Interviewer: The target is antibiotic biosynthesis monooxygenase from Actinomycetes: MSVVRTHHYSVDPADFDELLVRRAALITAIRAAHSGLAEVRLTRLEDGTYTDAWRWDSAEQFGAALAALPDFPQAPAAMSLLTDATAVNGEIVDQR

The starting nanobody, numbered sequentially, is: QVQLQESGGGLVQAGGSLRLSCAVSGSISGIFGLGWYRQAPGKQREFVASISSRGSTYYRDSVKGRFTISRDNAKNTVYLQMNSLKPEDTAVYYCNAMKMLSDSRGNWYGYWGQGTQVTVSS

The predicted pose of the binder on its target:
Amino acid sequence: MSVVRTHHYSVDPADFDELLVRRAALITAIRAAHSGLAEVRLTRLEDGTYTDAWRWDSAEQFGAALAALPDFPQAPAAMSLLTDATAVNGEIVDQR
Amino acid sequence: QVQLQESGGGLVQAGGSLRLSCAVSGSISGIFGLGWYRQAPGKQREFVASISSRGSTYYRDSVKGRFTISRDNAKNTVYLQMNSLKPEDTAVYYCNAMKMLSDSRGNWYGYWGQGTQVTVSS
Repeated sequence: MSVVRTHHYSVDPADFDELLVRRAALITAIRAAHSGLAEVRLTRLEDGTYTDAWRWDSAEQFGAALAALPDFPQAPAAMSLLTDATAVNGEIVDQR
Repeated sequence: QVQLQESGGGLVQAGGSLRLSCAVSGSISGIFGLGWYRQAPGKQREFVASISSRGSTYYRDSVKGRFTISRDNAKNTVYLQMNSLKPEDTAVYYCNAMKMLSDSRGNWYGYWGQGTQVTVSS
């Protein structure tokens, strides 16, 4: 069953290009060490905030990557640019 | 609930070296990343270096080969060794700690120190 971890956050517009650089480095590092990160989608909402949806092929692959987060110095580097960040995890129950 | 105290800043000639220290105290369980950031007057705060709880490091491209981040787990201290300093390295340097909250969702929070001034003269 595919699962999604979705962050919602703000970022200063002046930092946005730098966020994309650091976020790309994190995605690359995670994919080098873990399988199953199938899609990463960053969406700007109408209020100027963002949702950042990371889709995994299985709950097991997601859980392994989340537990290994302390191994990735790219994670705090990207996360330091974010404000008002929240996260939810979910299972994909219908996809067309 | 995490306290960060930077030290080791100062005035140095271009080409010189400084070592910054950041003592980490308080509720330190769950810290998964420590890092150094800097801010020059009128500029955005920028990433310099980070170190994971397992000791893996990541650097801003402009400081690779000149700066080294390290940690001493016995002292709960993170260091930034800065070599071959340039005037453009002049900034207030901030220590940061990223802490995983103890929920099952992997939520996190960032803590910042007060900063230490580094000034590099030509």

Designer: All structures and binding changes here come from a model's assessment of each variant's interface, not from measurement.

Interviewer: What happens with M to Q at position 98 and W to E at position 108?

Designer: The pair is computed to be unfavorable. In the starting binder's CDR3, M98 rests against target P76 and M79, and W108 against target M79, L82 and A85. The variant cannot be placed reliably. Polar side chains probably suit this greasy patch poorly, though the two effects can't be separated.

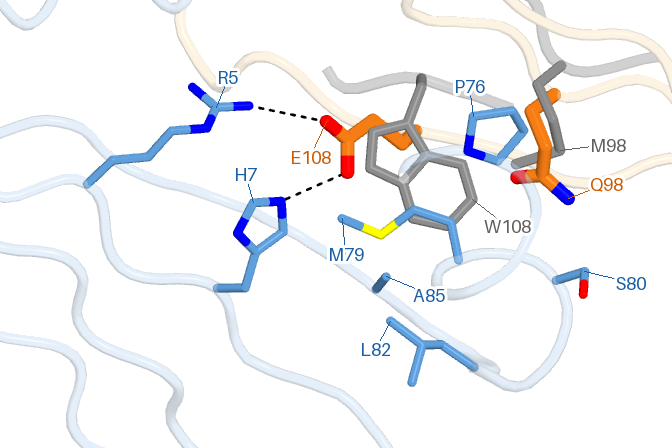
Positions 98 (M to Q) and 108 (W to E) near target P76, M79 and L82, with old side chains gray, new ones orange and target residues blue. Dashes in these pictures mark polar contacts in a single prediction; the discussion ignores those that don't recur across predictions.

Interviewer: And S to N at position 52, in CDR2?

Designer: That is a poorer predicted binder. S52 hydrogen-bonds to the backbone of target P70 and nestles against target D71 and P73. The asparagine variant's placement is uncertain; the extra length may spoil a close fit.

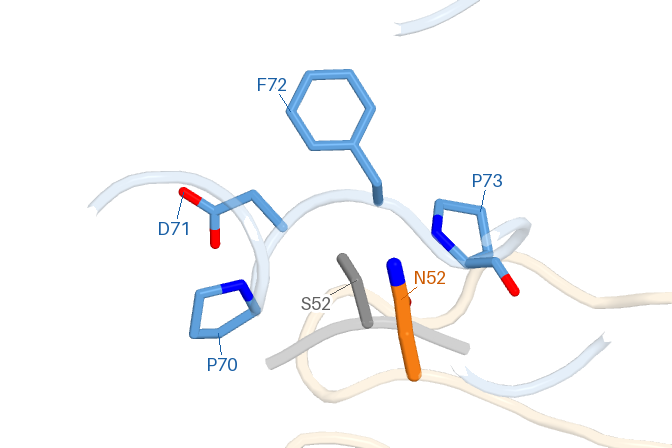
S to N at position 52, beside target P70, D71 and P73.

Interviewer: What about S to W there?

Designer: It comes out behind in the prediction, with no dependable binding arrangement. Tryptophan lacks the hydroxyl that serine can offer target P70, and is probably too bulky for this spot.

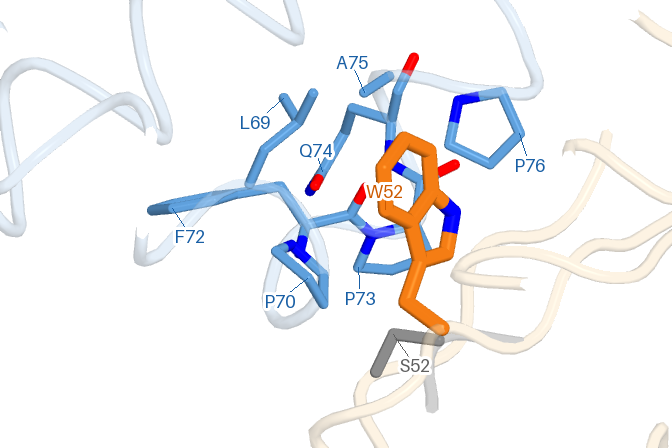
S to W at position 52, overlaid on the earlier pose near target P70 and P73.

Interviewer: How about S to D at position 50 with M to E at position 98?

Designer: Together they are computed to be strongly unfavorable. S50, in CDR2, hydrogen-bonds to the backbone of target P73. A charged aspartate cannot donate that bond, and glutamate brings charge to the nonpolar contact at position 98. Either could explain why the model finds no settled complex.

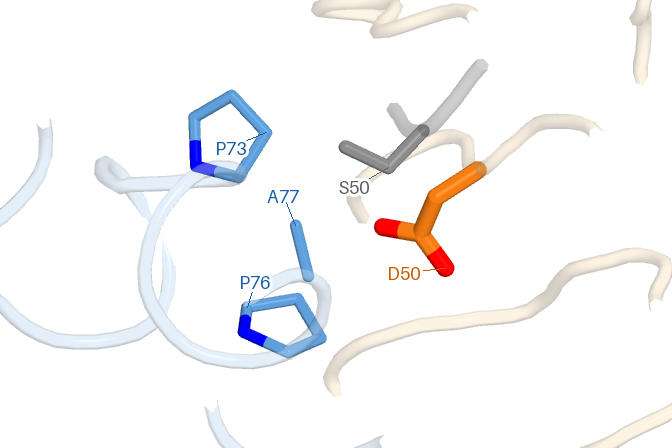
S to D at position 50, near target P73, P76 and A77.

Interviewer: Take I to V at position 51 with R to K at position 105.

Designer: The prediction is essentially unchanged, so neither is kept. Both residues at CDR2 position 51 only graze target P73. CDR3 position 105 hydrogen-bonds to target R5 through its own backbone, which lysine preserves.

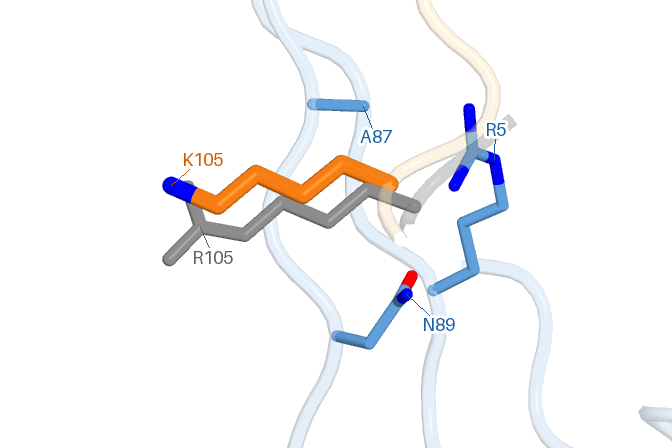
R to K at position 105, near target R5, A87 and N89.

Interviewer: What does N to H at position 107 do?

Designer: It comes out about level in the prediction and isn't retained. In CDR3, N107 merely brushes target R5 and A87. Histidine lies against A87 and hydrogen-bonds to its backbone, but these added contacts bring no clear predicted gain.

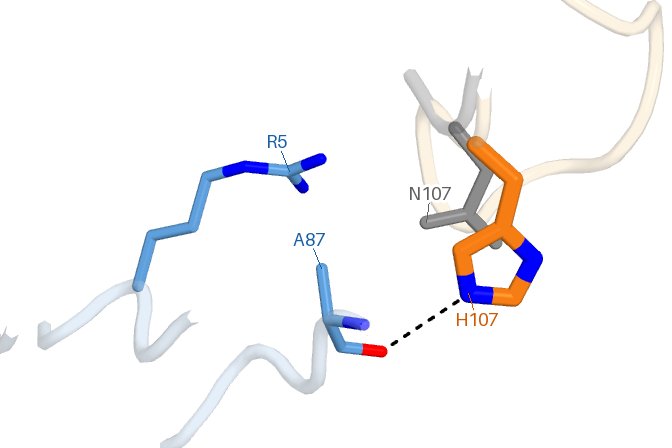
N to H at position 107, beside target R5 and A87.

Interviewer: And M to K at position 98, alone?

Designer: This is a much poorer predicted binder, and its position on the target is unresolved. Lysine is long and flexible like methionine, so its charged tip is the likely problem against nonpolar target P76 and M79.

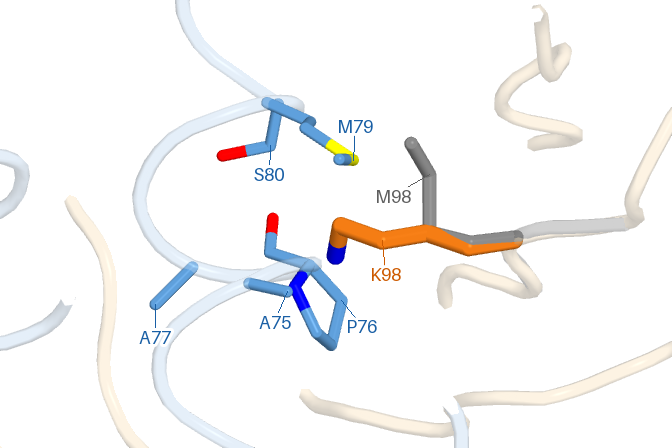
M to K at position 98, overlaid on the earlier pose near target P76 and M79.

Interviewer: What about S to T at position 104?

Designer: The computed effect is neutral, and serine stays. Neither side chain at this CDR3 position makes lasting contact with the target, so the extra methyl group presumably has little to affect.

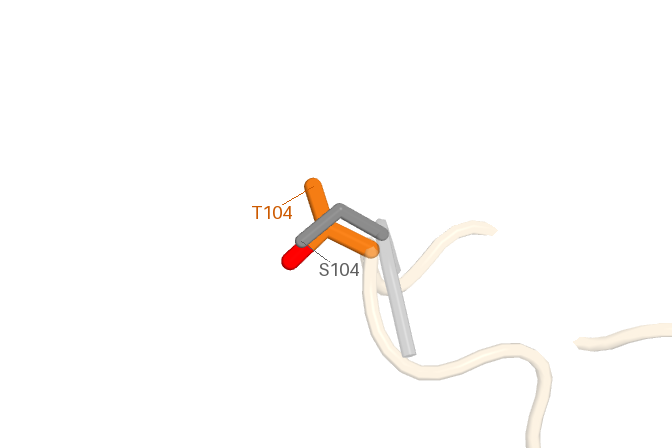
S to T at position 104, with no target residue close enough to draw.

Interviewer: How does R to Y at position 54 fare?

Designer: It falls behind in the prediction. R54, in CDR2, lies against target D71 and forms a salt bridge with it. Uncharged tyrosine cannot supply that pairing, which may be why the variant has no well-defined placement.

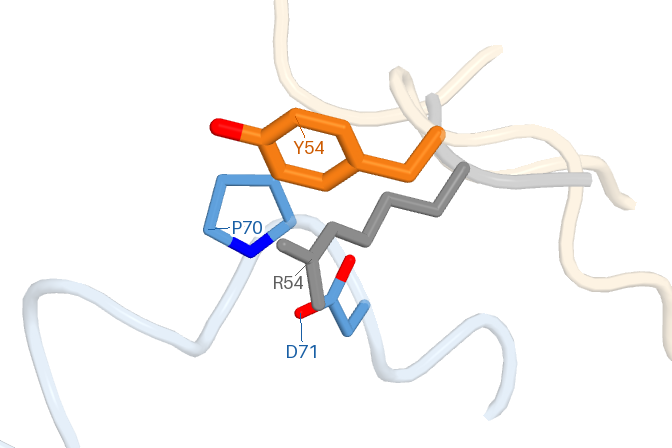
R to Y at position 54, beside target P70 and D71.

Interviewer: Consider S to Y at position 50 with T to V at position 57.

Designer: The combination is computed to be unfavorable, with an uncertain complex. T57, in CDR2, only skims target P73, whereas S50 bonds to its backbone. Crowding by the tyrosine ring is plausible, but valine may contribute too.

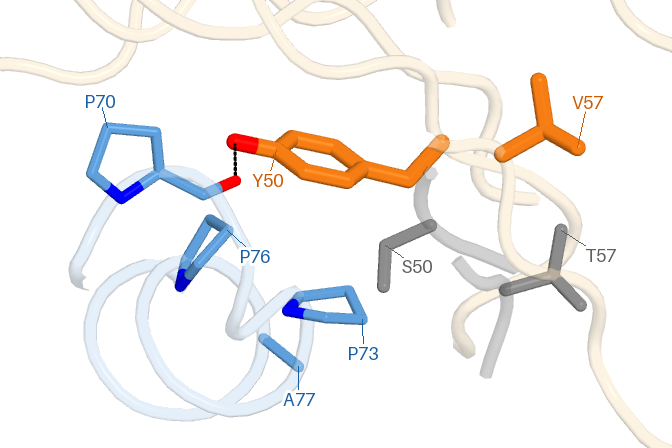
S to Y at position 50 and T to V at position 57, near target P73 and P76.

Interviewer: And S to K at position 50 with Y to R at position 58?

Designer: That comes out far behind in the prediction. Y58, in CDR2, covers target P73, Q74 and A77, and the variant has no trustworthy arrangement. Two long, positive side chains may fit badly here, especially with target R22 in the vicinity.

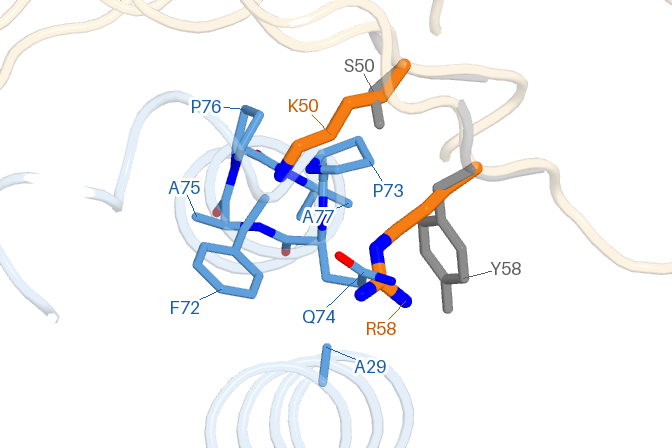
S to K at position 50 and Y to R at position 58, overlaid on the earlier pose near target P73, Q74 and A77.

Interviewer: What about S to K at position 52 with S to R at position 53?

Designer: They make a much poorer predicted binder, which the model can't position reliably. Both CDR2 serines hydrogen-bond to the backbone of target P70. Positive charge might seem to suit neighboring target D71, but there is probably too little room for such long replacements.

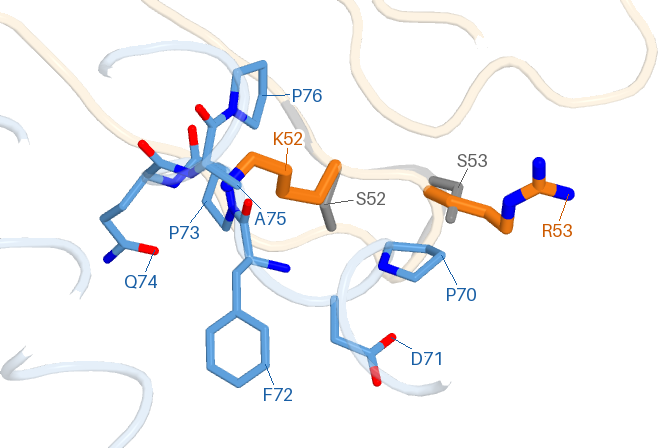
S to K at position 52 and S to R at position 53, overlaid on the earlier pose near target P70 and D71.

Interviewer: Suppose S to F at position 50 comes with Y to F at position 58.

Designer: The computed result is unfavorable, and the binding geometry is unclear. Position 58 keeps its ring, while position 50 gains bulk and loses the means to bond its side chain to target P73. I suspect the latter, though neither mutation is isolated.

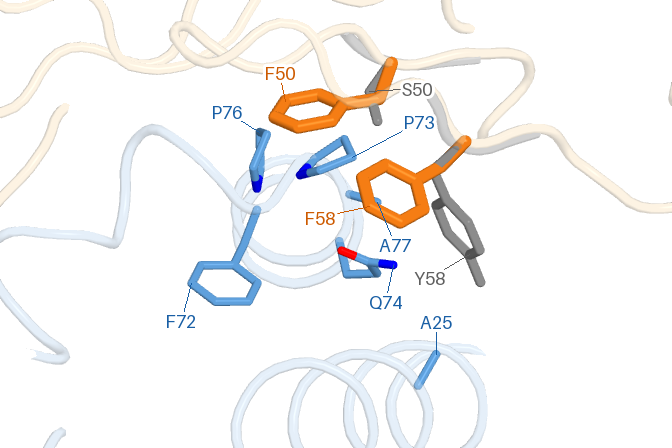
S to F at position 50 and Y to F at position 58, overlaid on the earlier pose near target P73, Q74 and A77.

Interviewer: How about Y to A at position 58 with N to R at position 107?

Designer: This variant is a poorer predicted binder. Alanine removes the ring lying over target P73, Q74 and A77, and arginine puts positive charge near target R5. Without a dependable complex, I can't say which matters.

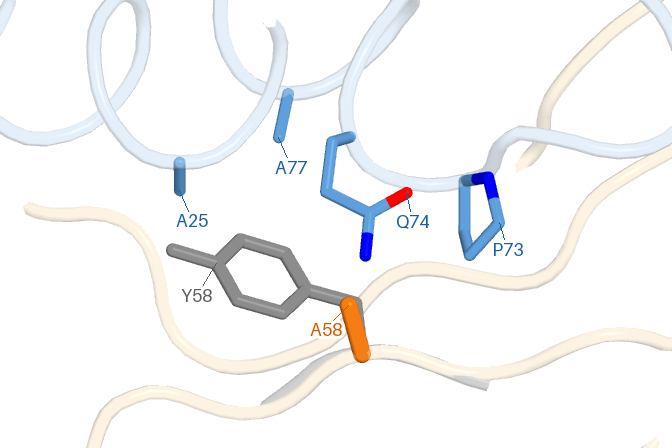
Y to A at position 58, near target P73, Q74 and A77.

Interviewer: And S to D at position 50 with N to I at position 107?

Designer: It comes out behind in the prediction, again without a settled placement. Aspartate may disrupt the hydrogen bond to target P73, while isoleucine changes a marginal contact with target R5 and A87. Their separate shares are unknown.

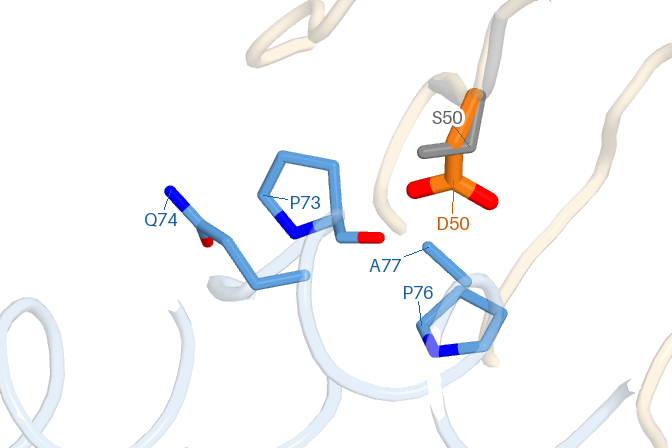
S to D at position 50, overlaid on the earlier pose near target P73 and P76.

Interviewer: What does Y to D at position 58 do alone?

Designer: It is computed to be strongly favorable and becomes the current lead. Aspartate still touches target P73 and Q74, but no longer A77. In the framework, binder Y37 gains a hydrogen bond to target A77's backbone and shifts its packing from target S80 to L81. Binder F47's backbone gains a hydrogen bond to target E18.

The shorter side chain may let the framework settle differently, and its charge may suit nearby target R22, although no salt bridge appears. Size alone is a doubtful explanation, since the paired alanine variant fell behind.

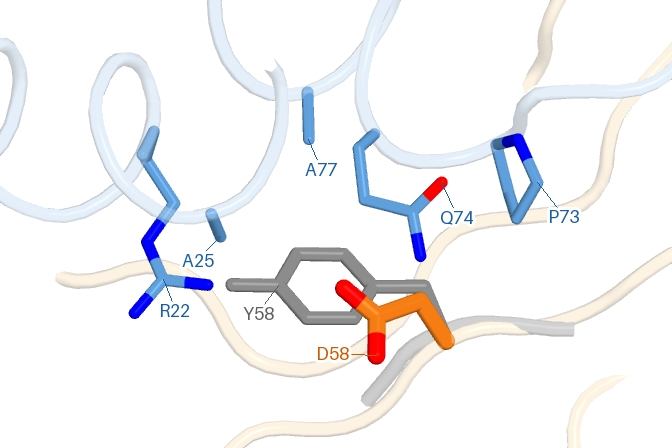
Y to D at position 58, near target R22, P73, Q74 and A77.

Interviewer: On that lead, what about L to M at position 34 with S to N at position 56?

Designer: The pair gives a better predicted binder and is carried forward as the current lead. In CDR1, methionine just reaches target P76, where leucine had no consistent contact. In CDR2, asparagine keeps serine's hydrogen bond to target D71's backbone and its contact with target P73, while fitting more closely against D71. Binder F32 also picks up target L69. Neither mutation can be credited separately.

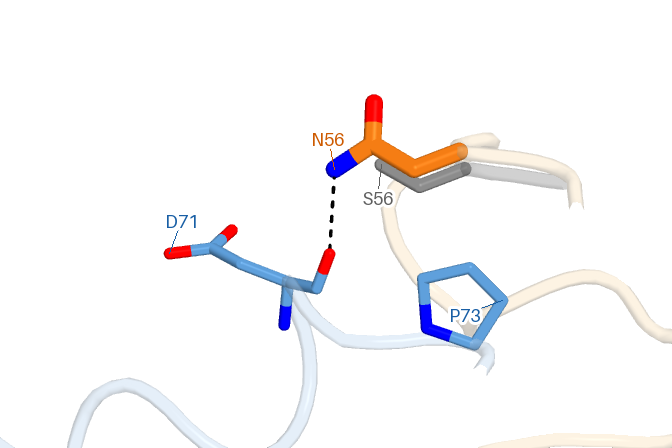
S to N at position 56, beside target D71 and P73.

Interviewer: And N to L at position 56?

Designer: That comes out behind the current lead in the prediction. Leucine still touches target D71 and P73, but loses the hydrogen bond to D71's backbone, and binder S52 loses its contact with D71. Since the two side chains are similar in size, the polar group seems to be what counts.

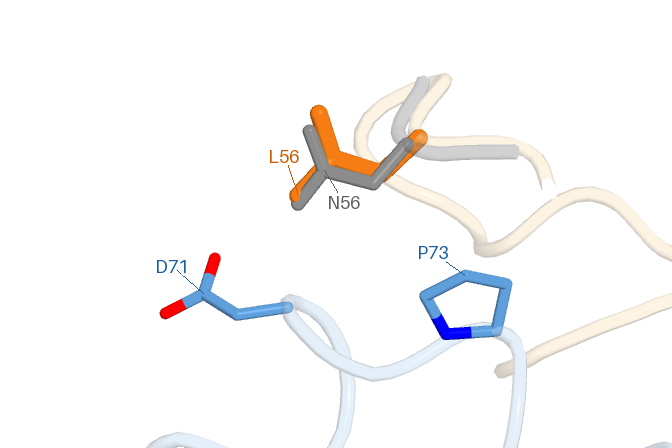
N to L at position 56, beside target D71 and P73.

Interviewer: What about D to Q at position 58 with M to W at position 98?

Designer: These are computed to be strongly unfavorable, leaving no reliable complex. In the current lead, D58 touches target P73, and M98 fits against target P76, M79 and S80. Glutamine drops the negative charge and adds length, while rigid tryptophan may overfill methionine's space. Either could be responsible.

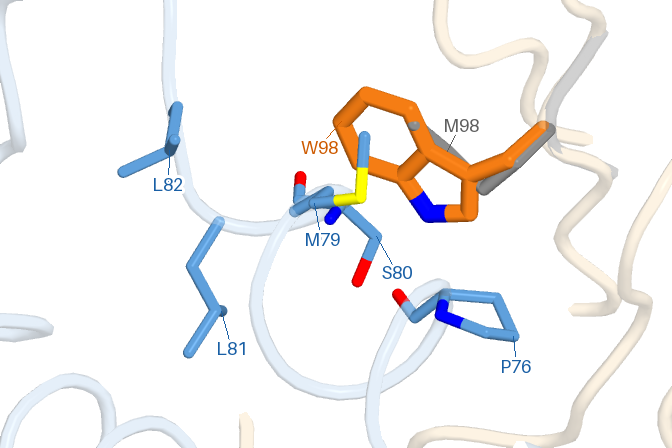
M to W at position 98, overlaid on the earlier pose near target P76, M79 and S80.

Interviewer: Which design is best overall?

Designer: The one combining L to M at position 34, S to N at position 56 and Y to D at position 58. It is a much better predicted binder than the start, with a confidently modelled interface. Its sequence is: QVQLQESGGGLVQAGGSLRLSCAVSGSISGIFGMGWYRQAPGKQREFVASISSRGNTDYRDSVKGRFTISRDNAKNTVYLQMNSLKPEDTAVYYCNAMKMLSDSRGNWYGYWGQGTQVTVSS

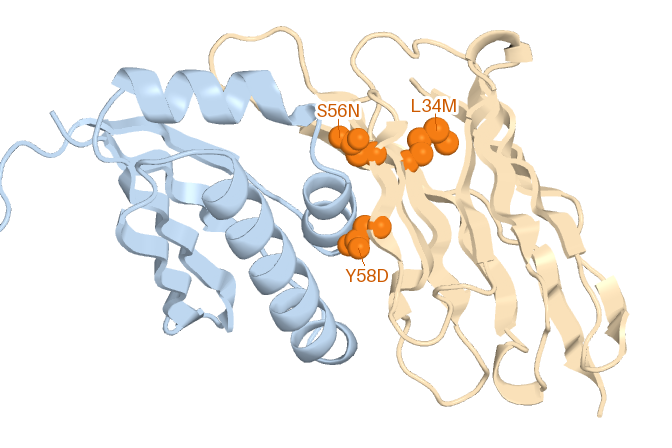
The final complex, with the target pale blue, the binder pale orange and side chains that differ from the start as orange spheres.

Interviewer: What does this target want from a binder?

Designer: Along target P70 to P73, the predictions favor small hydrogen-bonding side chains on the binder: serine at 52, probably serine at 50, and asparagine rather than leucine at 56. They also favor arginine at 54, opposite target D71, and aspartate at 58, the clearest single gain.

The target's nonpolar P76, M79 and L82 are covered by binder F32, M98 and W108. The framework contributes too, with binder Y37 bonding to target A77 and S80, and binder R45 and R60 forming salt bridges with target D15 and E18. In CDR3, positions 105 and 106 hold target R5 through their backbones.

The predictions argue against enlarging position 52, putting charge at 98, or removing the charge at 54. Bulk or charge at 50 also looks unwise, though that evidence comes only from paired mutations.